User: The target is the CRISPR system Cms protein Csm2 from Negativicutes, possibly just one domain of it: MSTNLVDKAQSVIPSLMQDNRGDIKLKANQIRKFLSAVTTLTNKVNRYKMKHPHEKTLPDDLAAQVQYLRVKMAYQAGRDKAVKDFVEKAQLDAVICGIKNSIETYEKFARYMEALVAYHKYYGGKD

The starting binder is a nanobody: EVQLLESGGGEVQPGGSLRLSCAASGFTFSDSPMSWYRQAPGKQREWVSTISYRGAALYAESVKGRFTISRDNAKNTLYLQMSSLRAEDTAVYYCAKIGPISVGGRGKMVHYWGQGTLVTVKP

Computed backbone of the complex, before any changes:
């Protein structure tokens, strides 16, 4: 997880499940739902950083909210095979688990999610 | 024209190793993610591994820890190092280039395939 997650995102999207026509089964609204949740948390993290500019760790309540993303992802993965495939290939459970309370690691994760959405659009993910 | 030529397949005992190569031409190899797929007799083609242009690798769970994908951008060559081979790994292995296209306002992934190289792991 300490390596360049943005580079990993380029490998993840081409590996995703495709239909017989070559279209990625994962829909844009499915991946953007996860990005929206991450954006909400990033705003909270940024507000915390503004109040505590030298702090390197998240307070317990924010760290818990970050870890709750794993539950949200498991729920969606249980309902849809394309989402399950995505969560597994992007290794999102392990990536989020590894954030613990680190602000720096959280920010790397947030950039990873942005890269996944960008590459999904680049490789023709449908709305 | 995209061309992909796999080599290095052969017959091997269980637990053995093979290294597959894929010579690529007709596109900017160093800018493209590359993949290996395989197709066992009577089965659908399945994804094995993908490597990004900078070398970030992903593997199917069934091969993780045993196979290593790599690339040499100077030689326009993709590799798959296979170790601890099992009978279940018997298949035709395909090199694939994956590229986006836009068709009628919709994005699509397009696979360009080689002809494949046969790997046989004896029972």
């Amino acid at each position: 997880m300490s390596t360049n997650l943005v580079d990993k995102a380029q490998s993840v999207i081409p590996s995703l499940m495709q239909d017989n026509r070559g279209d990625i089964k994962l829909k844009a609204n499915q991946i953007r739902k996860f990005l929206s949740a991450v954006t909400t948390l990033t705003n909270k993290v940024n507000r915390y950083k503004m109040k505590h500019p030298h702090e390197k760790t998240l307070p317990d309540d924010l760290a818990a909210q970050v870890q709750y993303l794993r539950v949200k992802m498991a729920y969606q993965a249980g309902r849809d095979k394309a989402v399950k495939d995505f969560v597994e290939k992007a290794q999102l459970d392990a990536v989020i688990c590894g954030i613990k309370n680190s602000i720096e690691t959280y920010e790397k994760f947030a950039r990873y999610m942005e890269a996944l959405v960008a590459y999904h659009k680049y490789y023709g993910g449908k709305d | 024209e995209v061309q992909l030529l796999e080599s290095g397949g052969g017959e091997v005992q269980p637990g053995g190793s093979l290294r597959l190569s894929c010579a690529a031409s007709g596109f900017t190899f160093s800018d493209s993610p590359m993949s290996w797929y395989r197709q066992a007799p009577g089965k659908q083609r399945e994804w094995v591994s993908t490597i990004s242009y900078r070398g970030a690798a992903l593997y199917a769970e069934s091969v993780k820890g045993r196979f290593t994908i790599s690339r040499d951008n100077a030689k326009n060559t993709l590799y798959l190092q296979m170790s601890s081979l099992r009978a279940e790994d018997t298949a035709v292995y395909y090199c694939a280039k994956i590229g986006p296209i836009s068709v009628g306002g919709r994005g699509k992934m397009v696979h360009y395939w080689g002809q494949g190289t046969l790997v046989t792991v004896k029972p």

Where does it sit?

Expert: Its CDR2 loop lies against the target helix spanning Asp7 to Ser15, while CDR3 reaches target Tyr122, Tyr123 and the loop from Gln18 to Ile24. All structures and binding effects here come from computation, not measurement. Numbering is sequential along each chain and follows no antibody scheme.

User: Call the best design so far the incumbent. Which binds more tightly, the start or a mutant with the CDR2 swap arginine 54 to histidine?

Expert: The start is predicted to. Binder Arg54 rests against target Asp7, and the mutant has no reliable placement. Histidine, shorter and mostly neutral, may be a poorer partner for that acidic residue.

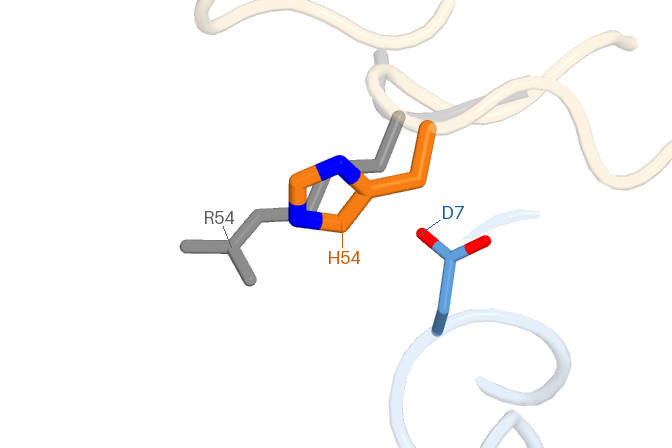
Arginine 54 to histidine beside target Asp7, with the old side chain gray, the new one orange and the target blue. The close-ups each come from a single predicted structure, whose polar contacts are dashed; the text goes by what most predictions agree on, which may be fewer bonds.

User: What does arginine 54 to threonine do to complex formation?

Expert: It is predicted to disfavour it, so arginine stays. Threonine gives up both reach and positive charge near target Asp7, a plausible cost, although the mutant's own contacts are uncertain.

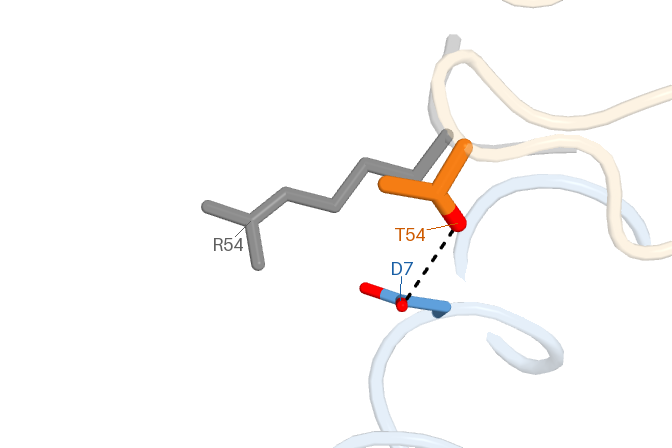
Arginine 54 to threonine, with target Asp7.

User: What is the verdict on isoleucine 98 to methionine, in CDR3?

Expert: Unfavourable; predicted binding drops. Binder Ile98 leans on target Pro14. The mutant cannot be placed with confidence, but flexible methionine may fit that rigid ring less snugly than branched isoleucine.

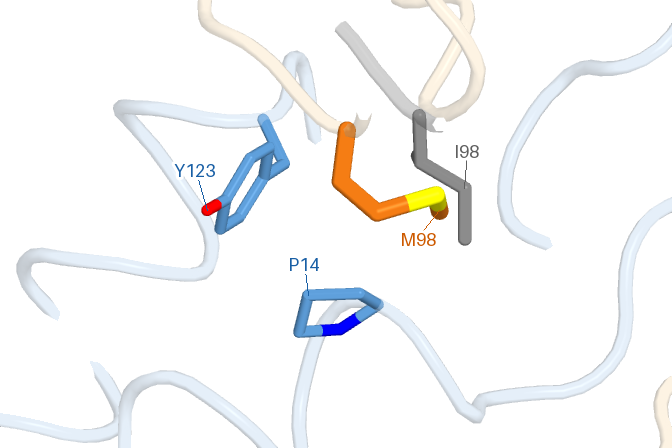
Isoleucine 98 to methionine, with target Pro14 and Tyr123.

User: Compare leucine 58 to lysine, in CDR2, with the incumbent. Which binds better?

Expert: The incumbent, by prediction. Binder Leu58 lies across target Lys8, Ser11 and Val12. Lysine would bring positive charge near target Lys8, though without a dependable structure, repulsion is only an inference.

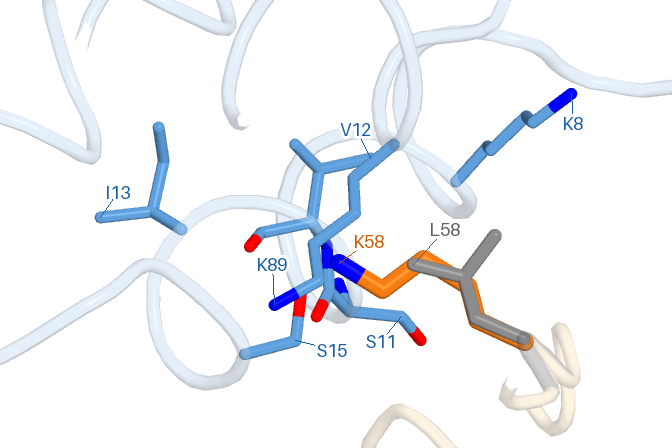
Leucine 58 to lysine laid onto the earlier design's pose, with target Lys8, Ser11, Val12 and Lys89.

User: Predict the effect of leucine 58 to threonine.

Expert: Complex formation is predicted to be favoured, and this mutant becomes the incumbent. Binder Thr58 hydrogen-bonds to target Ser11 and touches Lys89, giving up leucine's packing against Lys8 and Val12. Binder Ala57 gains a backbone hydrogen bond to target Lys8, and binder Lys108 no longer sits close to the like-charged target Arg21. A small hydroxyl-bearing side chain seems to suit this polar helix face.

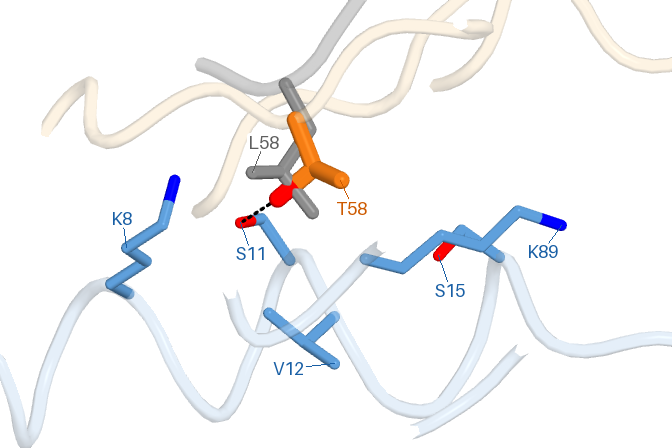
Leucine 58 to threonine, with target Lys8, Ser11, Val12 and Lys89.

User: How would you judge serine 52 to threonine, also in CDR2?

Expert: Strongly unfavourable; computed binding falls sharply. In the incumbent, binder Ser52 hydrogen-bonds to target Asp7 and nestles against it and Gln10. There may be no room for an extra methyl group, but no trustworthy pose shows this.

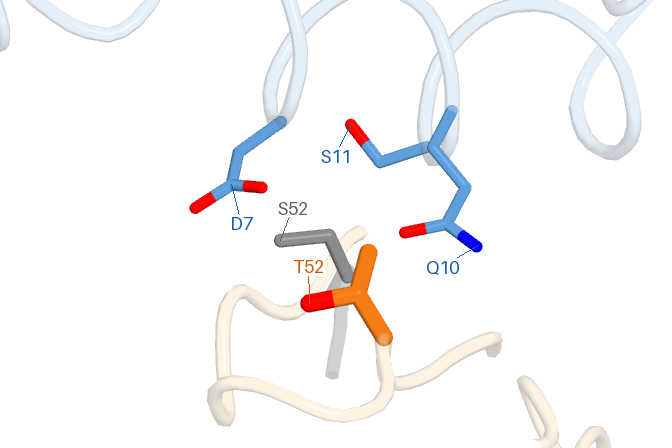
Serine 52 to threonine, with target Asp7, Gln10 and Ser11.

User: Which holds the target more tightly, the incumbent or arginine 106 to glutamate, in CDR3?

Expert: The incumbent is expected to. Binder Arg106 sits near target Lys126, another positive charge, so reversing it looks helpful on paper. The mutant's placement is uncertain, and the contacts do not explain the loss.

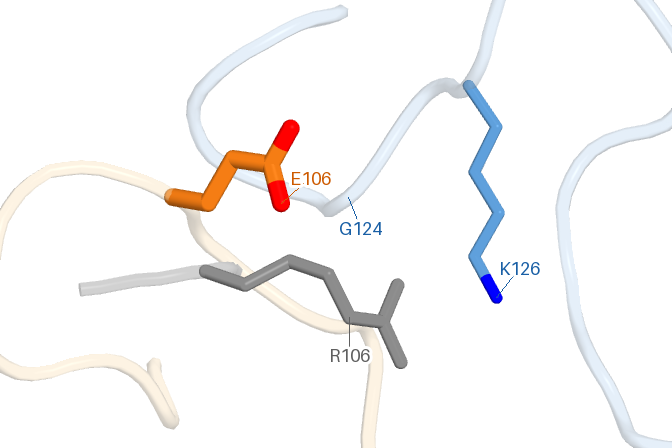
Arginine 106 to glutamate, with target Gly124 and Lys126.

User: What happens to the complex with proline 33 to leucine, in CDR1?

Expert: Its formation is predicted to be heavily disfavoured. Binder Pro33 sits against target Gln10. Leucine adds bulk and removes proline's backbone restraint; either could matter, and no reliable structure separates them.

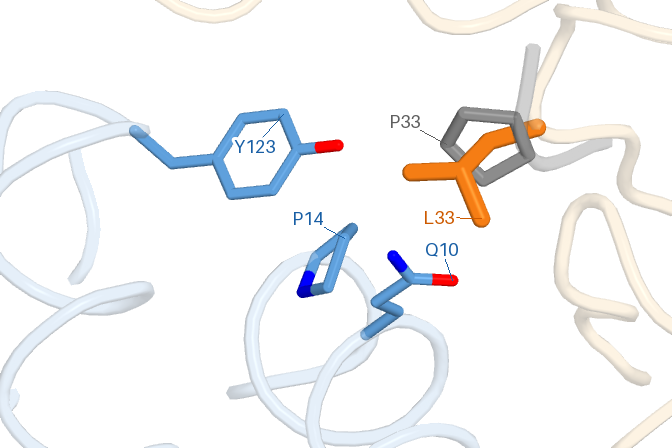
Proline 33 to leucine, with target Gln10, Pro14 and Tyr123.

User: Your verdict on glycine 107 to asparagine, in CDR3?

Expert: Highly favourable; predicted binding rises greatly, and the swap joins Thr58 in the incumbent. Binder Gly107 only grazes the target from Lys121 to Gly124. Asparagine settles against target Tyr122 and hydrogen-bonds to its backbone. Hydrogen bonds also appear from binder Thr50 to target Ser15 and from binder Lys108 to the backbone of target Arg21. The amide probably anchors a loosely engaged stretch of the loop.

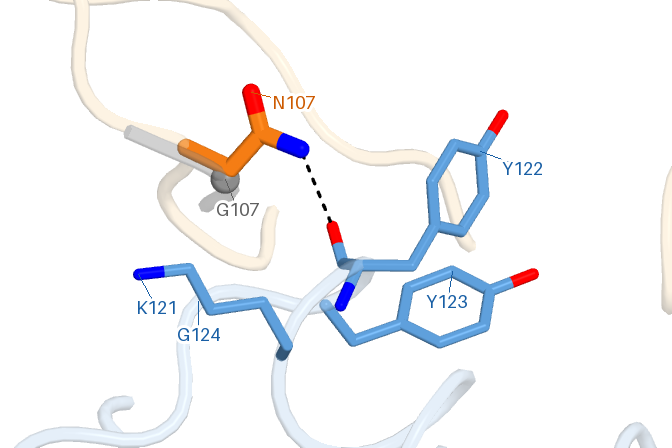
Glycine 107 to asparagine, with target Lys121, Tyr122, Tyr123 and Gly124.

User: Set histidine 111 to tyrosine, in CDR3, against this incumbent. Which binds better?

Expert: The incumbent keeps the predicted advantage. Binder His111 just brushes target Pro14 and Gln18, whereas tyrosine hydrogen-bonds to the Pro14 backbone and to Gln18, which it also lies against. However, binder Thr50 loses its bond to target Ser15, so the local gain may come at the expense of fit elsewhere.

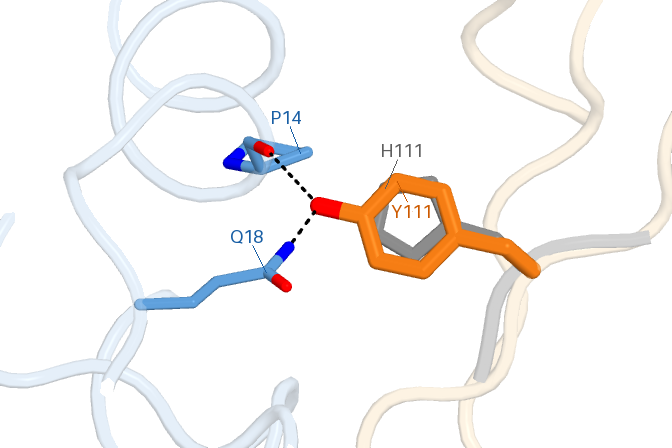
Histidine 111 to tyrosine, with target Pro14 and Gln18.

User: How does lysine 108 to arginine, in CDR3, affect complex formation?

Expert: It is predicted to leave it about the same, so lysine stays. Both side chains form a salt bridge with target Asp23 and a hydrogen bond to the backbone of target Arg21. Arginine also comes near the positive charge of Arg21, with no evident net effect.

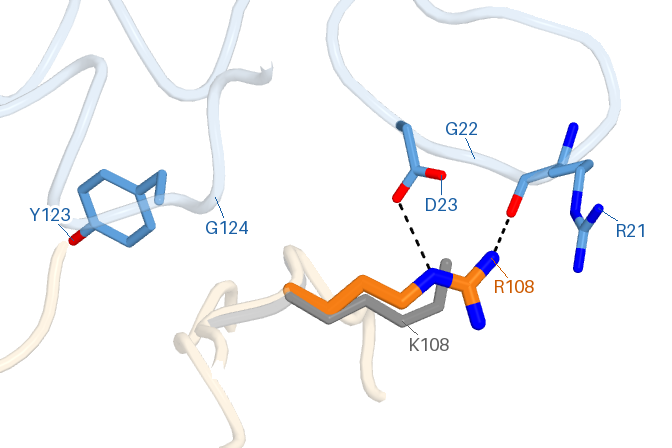
Lysine 108 to arginine, with target Arg21, Gly22 and Asp23.

User: What verdict does threonine 58 to serine get?

Expert: Unfavourable; modelled binding goes down. Serine keeps the hydrogen bond to target Ser11, but loses the one binder Thr58 now makes to target Lys8, along with its contact with target Lys89. Threonine's methyl group probably adds packing and helps orient the hydroxyl.

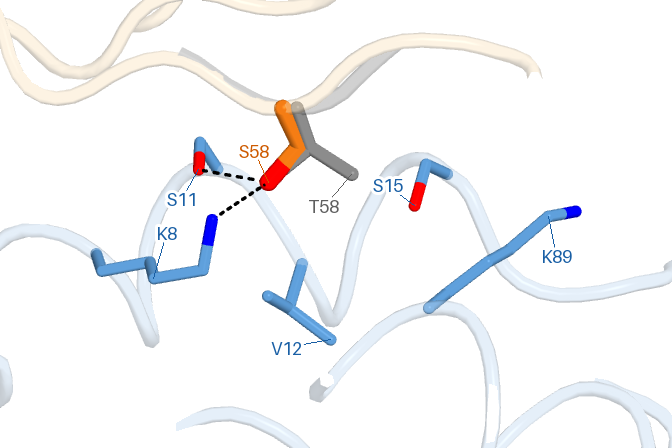
Threonine 58 to serine, with target Lys8, Ser11 and Lys89.

User: Between the incumbent and isoleucine 51 to tryptophan, in CDR2, which binds more tightly?

Expert: The incumbent, by a wide predicted margin. Binder Ile51 makes only glancing contact with target Ser11. This position usually faces into the nanobody, so tryptophan might distort CDR2, though the mutant yields no convincing pose to check.

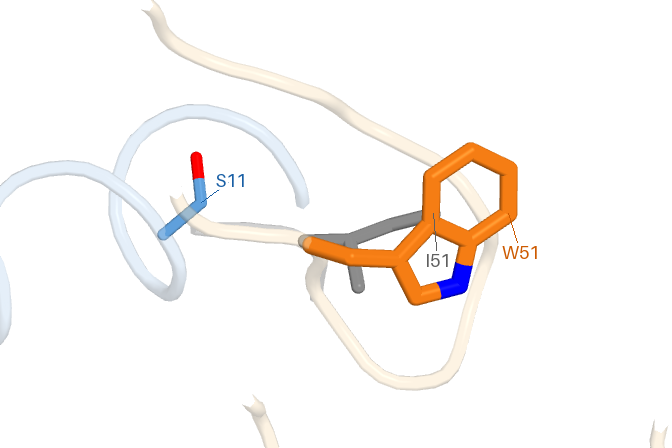
Isoleucine 51 to tryptophan, with target Ser11.

User: Predict the outcome of arginine 54 to threonine on the present incumbent.

Expert: Complex formation is again predicted to be disfavoured. Threonine keeps arginine's contact with target Asp7 and even hydrogen-bonds to it. Yet binder Thr50 loses its bond to target Ser15, and binder Ile98 parts from target Tyr123. A neutral hydroxyl apparently cannot replace a long, positive side chain here.

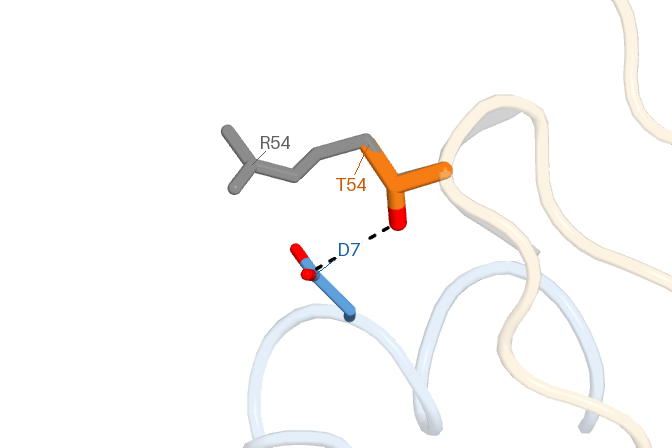
Arginine 54 to threonine in the later design, with target Asp7.

User: And the verdict on arginine 54 to tyrosine?

Expert: Very unfavourable; predicted binding drops steeply. The ring still meets target Asp7, but contacts shift elsewhere. Binder Tyr37 and Gln44 gain hydrogen bonds to target Gln18 and Asn20 respectively, and binder Thr50 reaches target Pro14. Meanwhile binder Thr50 and Thr58 lose their bonds to target Ser15 and Lys8, and binder Asn107 loses its packing with target Tyr122. The ring may push the nanobody into a poorer seating.

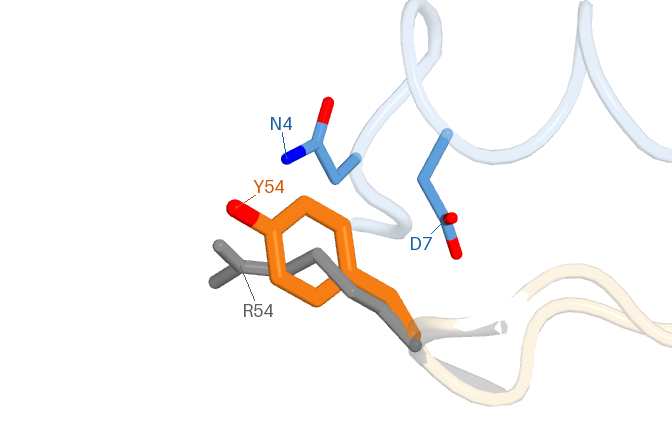
Arginine 54 to tyrosine, with target Asn4 and Asp7.

User: Compare tyrosine 53 to threonine, in CDR2, with the incumbent. Which is tighter?

Expert: The mutant is predicted to be, and it becomes the incumbent. Binder Tyr53 lies against target Gln10 and bonds to it through the backbone. Threonine preserves both interactions and adds a side-chain hydrogen bond, probably because its hydroxyl is better placed to meet the glutamine's amide.

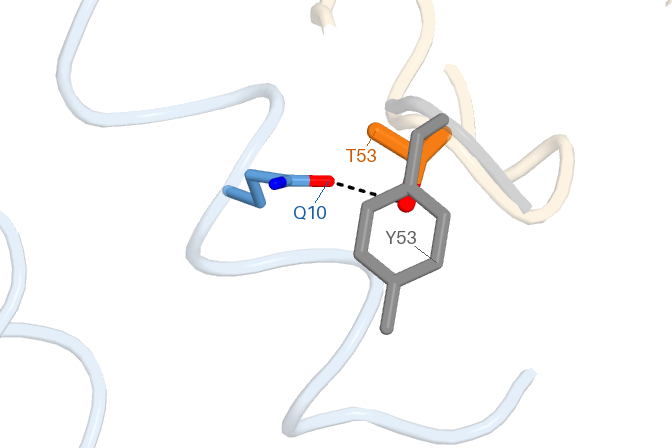
Tyrosine 53 to threonine, with target Gln10.

User: What do you expect for complex formation from proline 100 to valine, in CDR3?

Expert: It is predicted to be favoured, so the swap is kept. Both residues rest on target Tyr122 and Tyr123, and the mutant loses a hydrogen bond between the backbones of binder Met109 and target Tyr123. Valine may fit the rings better or relax the loop, but the contacts alone do not explain the gain.

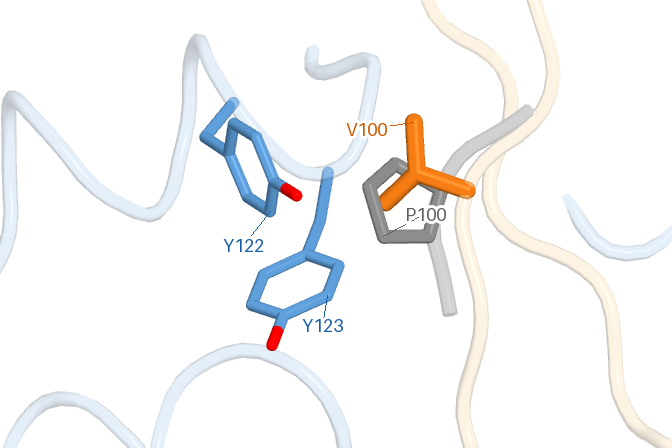
Proline 100 to valine, with target Tyr122 and Tyr123.

User: Which design ranks highest overall?

Expert: The one combining tyrosine 53 to threonine, leucine 58 to threonine, proline 100 to valine and glycine 107 to asparagine. Its interface is modelled with confidence, and it is predicted to bind far better than the start.

Its sequence is: EVQLLESGGGEVQPGGSLRLSCAASGFTFSDSPMSWYRQAPGKQREWVSTISTRGAATYAESVKGRFTISRDNAKNTLYLQMSSLRAEDTAVYYCAKIGVISVGGRNKMVHYWGQGTLVTVKP

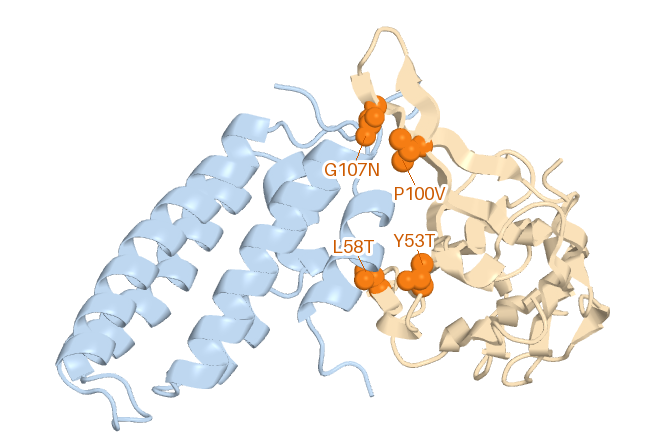
The whole final complex, with the target pale blue, the binder pale orange and side chains that differ from the start as orange spheres.

User: What does this target want from a binder?

Expert: Along the target helix, the predictions favour small polar side chains: binder Thr53 bonding to target Gln10, Thr58 to target Lys8 and Ser11, and Thr50 to target Ser15. They prefer compact binder Ser52 and Pro33 beside target Gln10, and binder Arg54, which forms a salt bridge with target Asp7 in the final model.

In CDR3 they favour branched hydrophobic residues, with Ile98 on target Pro14 and Tyr123, and Val100 on target Tyr122 and Tyr123. Binder position 107 suits an amide that reaches the backbone of target Tyr122, and position 108 takes lysine or arginine opposite target Asp23. Binder Trp47 and Met109 also carry the interface, though, like Thr50, they are never varied.

The predictions argue against extra bulk at binder positions 33, 51 and 52, replacing Arg54, lysine or serine at 58, methionine at 98, glutamate at 106 and tyrosine at 111. They also suggest weighing any new hydrogen bond against what the rest of the interface gives up.